# Shaping a minibinder against an LprI-like protein

The target was a lysozyme inhibitor LprI-like N-terminal domain-containing protein from Xanthomonadaceae, possibly just one domain of it.

Target sequence: MSRSLPLAARVTAALLAMAGCTHAQDARDAAPPGSAVHTQYVVNDEWAAAQTALAEAHERLLATLDGNADRPSRLARAVRWQQERWFAYREADCTLIGMLSGAGGDWPAVHGMTCQLEHARQRIDALDASSSCLSALPPGGPMFKRRACLGGLVDEDDQGH

The binder was a helical miniprotein of 94 residues.

Starting sequence: DDDDDDEEIRFFRLIMQFQRLMFKLIRKIEALKKALSSNSSSSSSDAEEILKEAMEMARMFAELEELYEELMKMNPDARDIKRKFDLLKALVRL

Predicted complex (target, then binder):
């Protein structure tokens, strides 16, 4: 019965009607290279991939911190809390960068999205560096060495007291 | 700065949200078209996956419509946003 899925059935039917154009260029391929529209497609594809990699890097770090523990440690909870604030910071920073670009048309949004992509890549590198550092430590080692491994996730140079 | 307009900052953030979601939906439409052209229609798990994707796309379109209505309330002259939403409606039209 199609009553439970009226919108989805309509969307599916529309997409099936368009299936004969699978080798036709989509709107992405019709835009000239170097245009704002083409750049939006490219940046958004890369952004989506980076968001996935970012989530994976974050989960790897949390797993490295806790191993097979049933509950997240205090340190893992602090890392989760910081990641939430990092997302808010990235949003604010990239909003400002896009607004200050001085460009016309779609370019401010391109610059905002490029900013988000660059932040994500840098964060992925920092998360992975932390995971690698932790994995190199002996099991059950001192907490101050574990804390030092997270230094790349903070802006200040005070994690080693 | 001194007359900071929270509406201007919010407007730009909503533009970025709209564009991220719009391009995600366009990618899903393109992927579904490609999957249908590959024609693996003999499996019931393929039919379930197609239905799941169509339902997600319908949800995403509803969210885009809400974002679009808010953007148009804030700036009715945002021609680039209007053009993008009109394109999206054309892509999903029955």
């Amino acid at each position: 019965m199609s009553r439970s899925l009226p919108l989805a059935a309509r969307v599916t039917a529309a997409l099936l009607a368009m299936a004969g154009c699978t080798h036709a260029q989509d709107a992405r391929d019709a835009a000239p290279p170097g245009s704002a529209v083409h750049t939006q497609y490219v940046v958004n594809d890369e952004w989506a991939a980076a968001q996935t990699a970012l989530a994976e890097a974050h989960e790897r770090l949390l797993a490295t911190l806790d191993g097979n523990a049933d509950r997240p440690s205090r340190l893992a909870r602090a890392v989760r809390w910081q990641q939430e604030r990092w997302f808010a910071y990235r949003e604010a920073d990239c909003t400002l960068i896009g607004m200050l670009s001085g460009a016309g048309g779609d370019w401010p949004a391109v610059h905002g999205m490029t900013c988000q992509l660059e932040h994500a890549r840098q964060r992925i590198d920092a998360l992975d560096a932390s995971s690698s550092c932790l994995s190199a430590l002996p099991p059950g080692g001192p907490m101050f060495k574990r804390r030092a491994c997270l230094g790349g996730l903070v802006d200040e140079d005070d994690q080693g007291h | 700065d001194d007359d900071d307009d929270d509406e201007e900052i919010r407007f730009f953030r909503l533009i970025m949200q709209f564009q991220r979601l719009m391009f995600k939906l366009i990618r899903k439409i393109e992927a579904l078209k490609k999957a249908l052209s590959s024609n693996s229609s003999s499996s019931s798990s393929d039919a379930e996956e197609i239905l799941k994707e169509a339902m997600e796309m319908a949800r995403m379109f509803a969210e885009l419509e809400e974002l679009y209505e808010e953007l148009m309330k804030m700036n009715p002259d945002a021609r680039d946003i209007k053009r993008k939403f009109d394109l999206l409606k054309a892509l999903v039209r029955l």

The site was mostly helical. It included a largely hydrophobic stretch near the target's N terminus, a more polar patch around Q40 and N44, and a surface of small side chains and methionines between T95 and M113.

Every structure and outcome here was computed, by comparing predicted interfaces, and nothing was measured. The starting design, which had no reliable pose on the target, served as the first lead.

## Round 1: E to W at position 8, Q to L at position 19

We began in the binder's first helix, with E to W at position 8 and Q to L at position 19. The predicted effect on binding was unfavorable. Both mutations traded polar side chains for hydrophobic ones, but neither design docked convincingly, so contacts could not explain the loss.

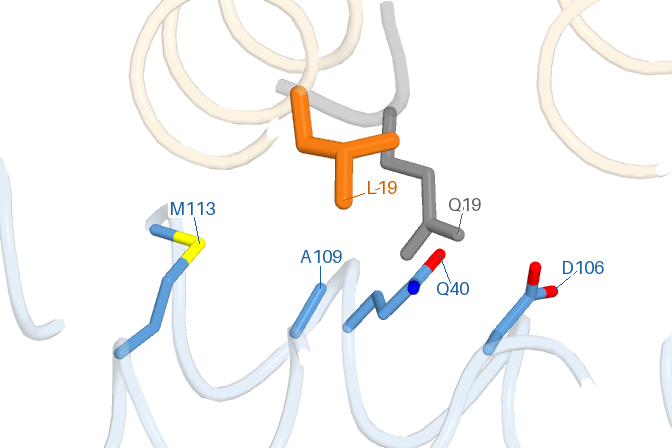
Q to L at binder position 19 near target Q40, D106, A109 and M113, with the old side chain gray, the new one orange and target residues blue. Only one of the repeated predictions is pictured each time, with dashes for its possible hydrogen bonds; the discussion ignores those that don't recur across predictions.

## Round 2: M to L at position 16

The M to L mutation at position 16 left predicted affinity about where it was. Leucine kept this first-helix position hydrophobic, though with the pose still uncertain, that said little about fit. The current lead stayed.

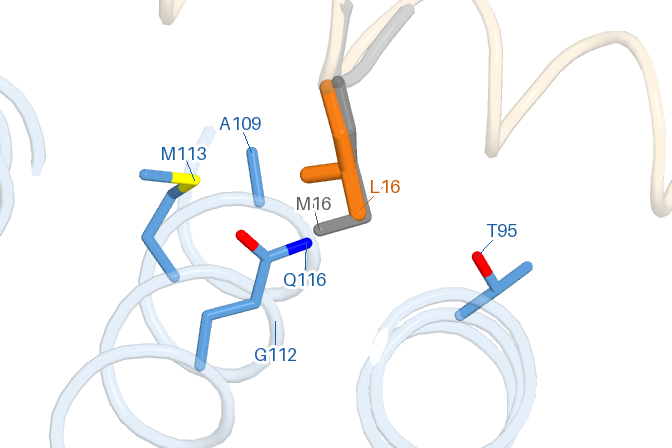
M to L at binder position 16, with target T95, A109, G112, M113 and Q116.

## Round 3: R to S at position 20

One turn along, the binder was altered by R to S at position 20. Its modelled grip loosened. Serine gave up both reach and positive charge, but without a dependable pose we could not tell which mattered.

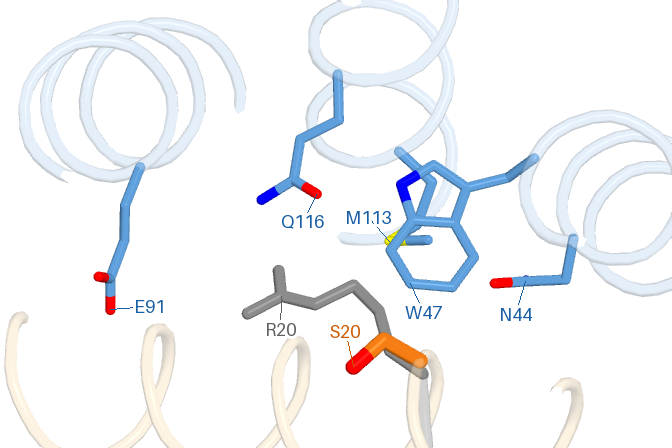
R to S at binder position 20, with target N44, W47, E91, M113 and Q116.

## Round 4: Q to K at position 19

The variant with Q to K at position 19, set against the current lead, was predicted to be a roughly equivalent binder. The side chain stayed long and polar and gained a charge. The pose remained unresolved, and the mutation was not kept.

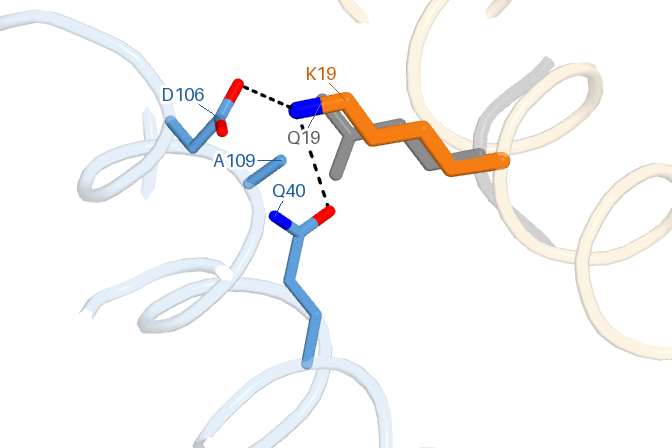
Q to K at binder position 19, with target Q40, D106 and A109.

## Round 5: V to L at position 92

With V to L at position 92, in the third helix, the binder was expected to bind better. A confident pose appeared, with binder L92 resting against target L15. Leucine reaches farther than valine and favors helices more, and either property may have helped. This became the current lead.

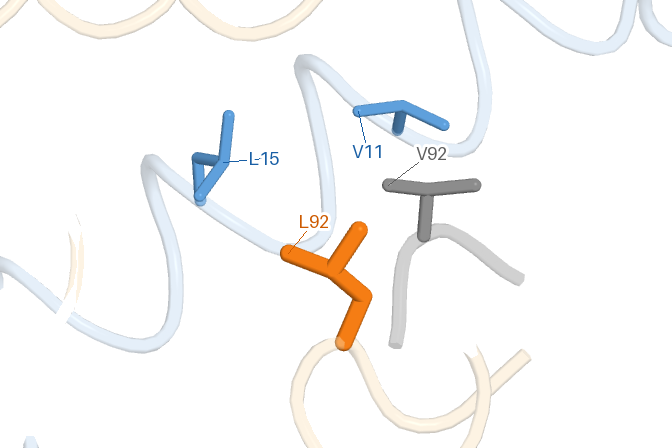
V to L at binder position 92, with target V11 and L15.

## Round 6: M to Q at position 16

For M to Q at position 16, the computed effect on binding was strongly unfavorable. Binder M16 had nestled against target A109, G112 and M113, and with glutamine the pose became uncertain. The side chains are similar in length, so polarity was the likely problem: this nonpolar patch offered an amide little in return for shedding water. That also fitted the earlier tolerance of leucine.

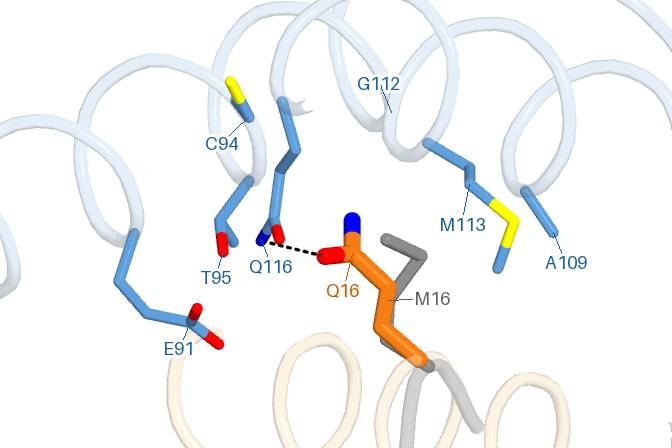
M to Q at binder position 16, with target E91, C94, T95, A109, G112, M113 and Q116.

## Round 7: Q to A at position 19, L to Y at position 51

Together, Q to A at position 19 and L to Y at position 51 compromised predicted affinity, and no clear pose survived. Binder Q19 had hydrogen-bonded to target Q40, which an alanine side chain cannot do. Binder L51, in the second helix, had no consistent target contact, though tyrosine could have disturbed the fold. Either mutation might have been responsible.

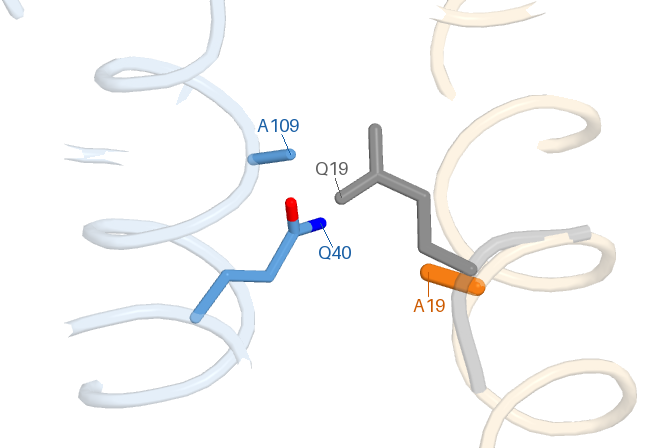
Q to A at binder position 19, with target Q40 and A109.

## Round 8: R to L at position 27, L to H at position 92

Next the binder received R to L at position 27 and L to H at position 92. Its modelled grip loosened sharply, and the docking became unreliable. Binder R27, in the first helix, had hydrogen-bonded to the backbone of target N44 and leaned on A48. Leucine could not supply that bond, while histidine put a polar ring where binder L92 had met target L15. Both were plausible costs, and we could not separate them.

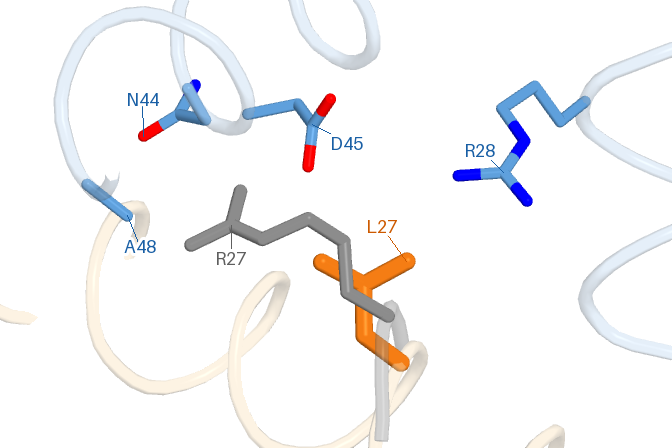
R to L at binder position 27, with target R28, N44, D45 and A48.

## Round 9: E to M at position 65, L to I at position 92

The variant with E to M at position 65 and L to I at position 92 was a weaker predicted binder than the current lead, and lacked a settled pose. Binder E65, in the second helix, had made no lasting target contact. Isoleucine, like the original valine, branches next to the backbone and may have fitted target L15 less well than leucine. The paired mutation left that unproven.

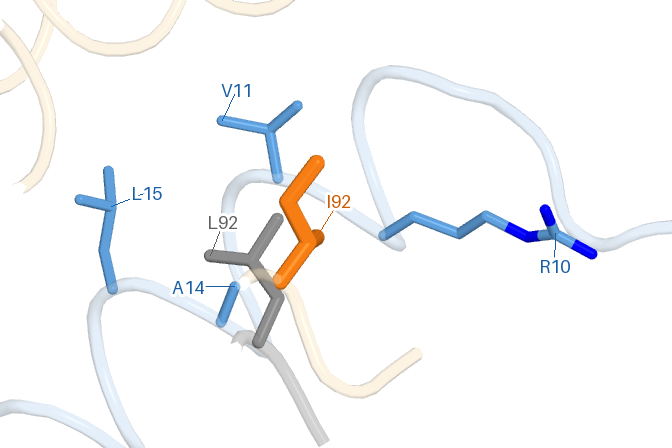
L to I at binder position 92, with target R10, V11, A14 and L15.

## Round 10: F to Y at position 12

With F to Y at position 12, the binder was expected to bind about equally well. Binder F12, in the first helix, had spread across target T95, G98, M99, P108 and A109. Tyrosine retained only M99 and P108, while binder M16 picked up target C94 and T95. That redistribution may have offset the loss. The lead kept phenylalanine.

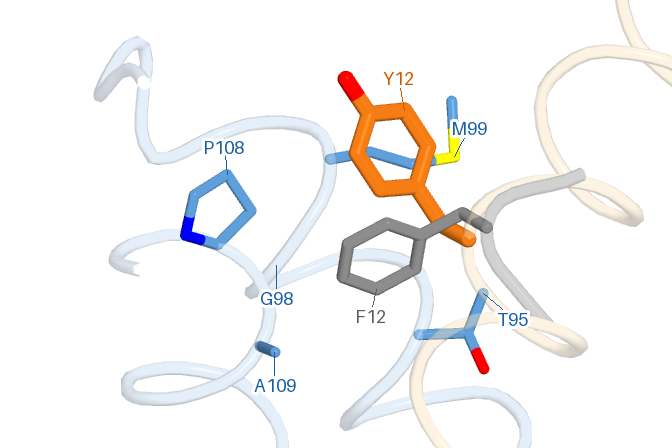
F to Y at binder position 12, with target T95, G98, M99, P108 and A109.

## Round 11: K to Q at position 33, A to S at position 54

For K to Q at position 33 with A to S at position 54, the predicted effect was strongly favorable. Binder K33, in the first helix, had formed a salt bridge with target D26 and a hydrogen bond to the backbone of A24. Glutamine gave up the salt bridge, but bonded to the backbone of both T22 and A24 and lay against M18. An amide can donate and accept hydrogen bonds, which may have suited the target's loop.

In the second helix, binder A54 had touched target L15, whereas S54 met target T12. Elsewhere, binder R27 gained a salt bridge with target D45, binder E30 reached target A24, and binder L91 reached target T22. The interface seemed to have resettled broadly, and neither mutation could take sole credit. Both were carried into the new lead.

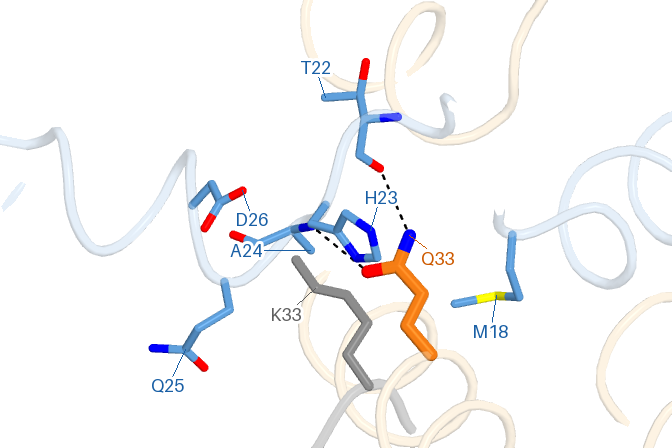
K to Q at binder position 33, with target M18, T22, H23, A24, Q25 and D26.

## Round 12: R to Y at position 13

The R to Y mutation at position 13 left computed affinity essentially unchanged. Binder R13, in the first helix, had rested on target T95, and tyrosine lay against target E91 instead. Binder L92 also regained its contact with target L15, which had lapsed in the current lead. Positive charge seemed dispensable at position 13, but the mutation was not adopted.

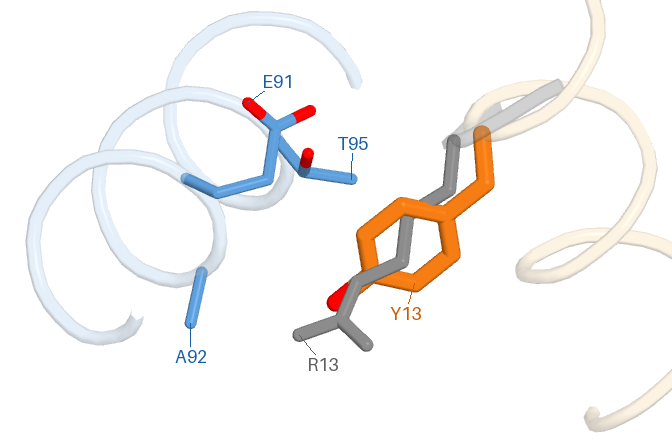
R to Y at binder position 13, with target E91, A92 and T95.

## Round 13: R to Y at position 13, F to Y at position 23

The binder was then altered by R to Y at position 13 together with F to Y at position 23. Its predicted grip stayed much as it was. Binder Y13 again met target E91. In the same helix, binder Y23 preserved phenylalanine's packing on target Q40, Y41 and N44 and added a hydrogen bond to Q40.

However, binder Q19 lost its own bond to Q40, so one partner may simply have replaced another. New packing of binder Q19 on target M113, and binder I50 on target L16, brought no evident benefit. The current lead stood.

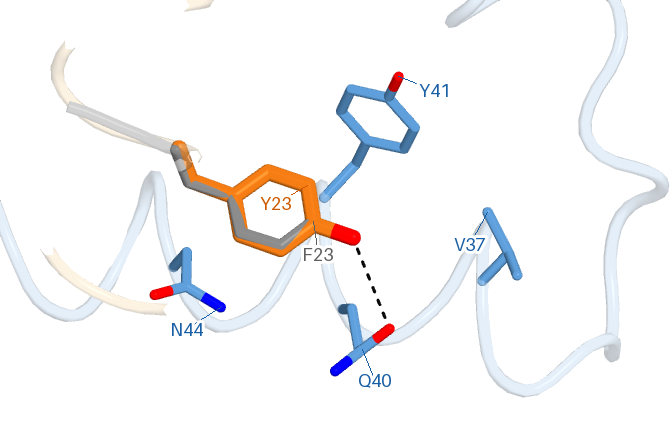
F to Y at binder position 23, with target V37, Q40, Y41 and N44.

## Round 14: F to Y at position 12, I to M at position 26

Set against the current lead, the variant with F to Y at position 12 and I to M at position 26 was a weaker binder in the prediction. Binder I26, in the first helix, had only grazed target A24 and Y41, and methionine made fuller contact with Y41. But binder Y12 lost target T95 and A109, and binder Q19 lost its hydrogen bond to target Q40. Binder M16 moved from target A109 toward C94 and T95, while binder I15 took up A109. The new packing apparently did not cover the losses.

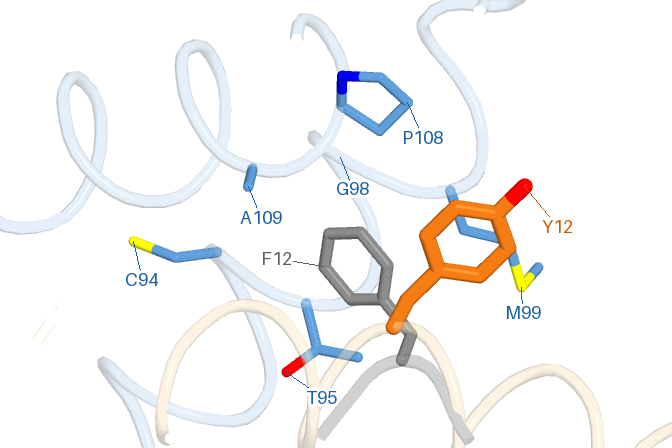
F to Y at binder position 12, with target C94, T95, G98, M99, P108 and A109.

## Round 15: F to Y at position 12

With F to Y at position 12 alone, now on the lead from round 11, binding was expected to be about equal. Tyrosine again held only target M99 and P108. Binder M16 and I15 shifted as in the previous round, but the bond from binder Q19 to target Q40 survived. This pointed to methionine at position 26, alone or combined with the tyrosine, as the source of the previous decline. The lead was unchanged.

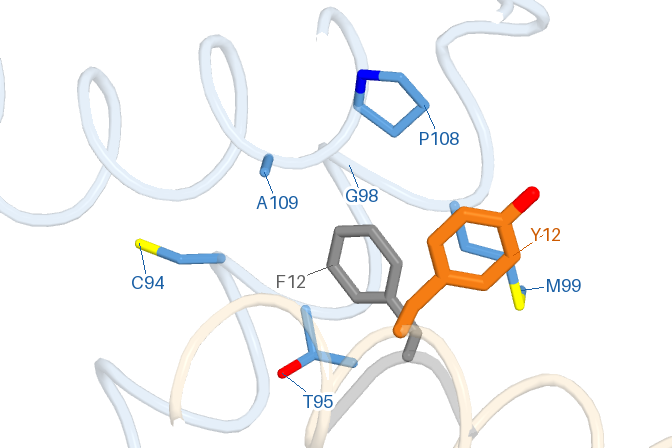
F to Y at binder position 12, with target C94, T95, G98, M99, P108 and A109.

## The resulting design

The best design came from round 11 and carried K to Q at position 33, A to S at position 54 and V to L at position 92. It had a confident modelled interface and was predicted to bind far better than the start.

Final sequence: DDDDDDEEIRFFRLIMQFQRLMFKLIRKIEALQKALSSNSSSSSSDAEEILKESMEMARMFAELEELYEELMKMNPDARDIKRKFDLLKALLRL

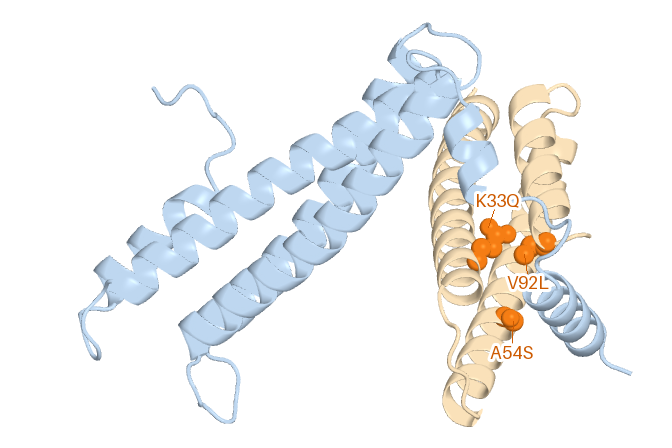
The whole final complex, with the target pale blue, the binder pale orange and side chains that differ from the start shown as orange spheres.

## What this target wants

The predictions favored a long first helix with hydrophobic side chains on the target's T95 to M113 surface: an aromatic ring at binder position 12 and a nonpolar residue such as methionine at 16. Farther along, the favored design met the target's Q40 to D45 patch with glutamine at 19, an aromatic at 23 and arginine at 27. It also retained arginine at 20, against target W47 and M113, and binder K84 bridged to target D106.

Toward the target's N terminus, the predictions favored glutamine at 33, bonding to the backbone around target T22 and A24, together with serine at 54. Leucine at 92 was the one mutation that helped on its own, although its contact with target L15 did not hold steadily in the final model.

They argued most clearly against glutamine at 16, and also against serine at 20. Evidence from paired mutations further discouraged removing hydrogen-bonding groups at 19 or 27, replacing leucine at 92, or placing methionine at 26. Tyrosine at 12, 13 or 23 was tolerated, but rearranged contacts without improving predicted binding.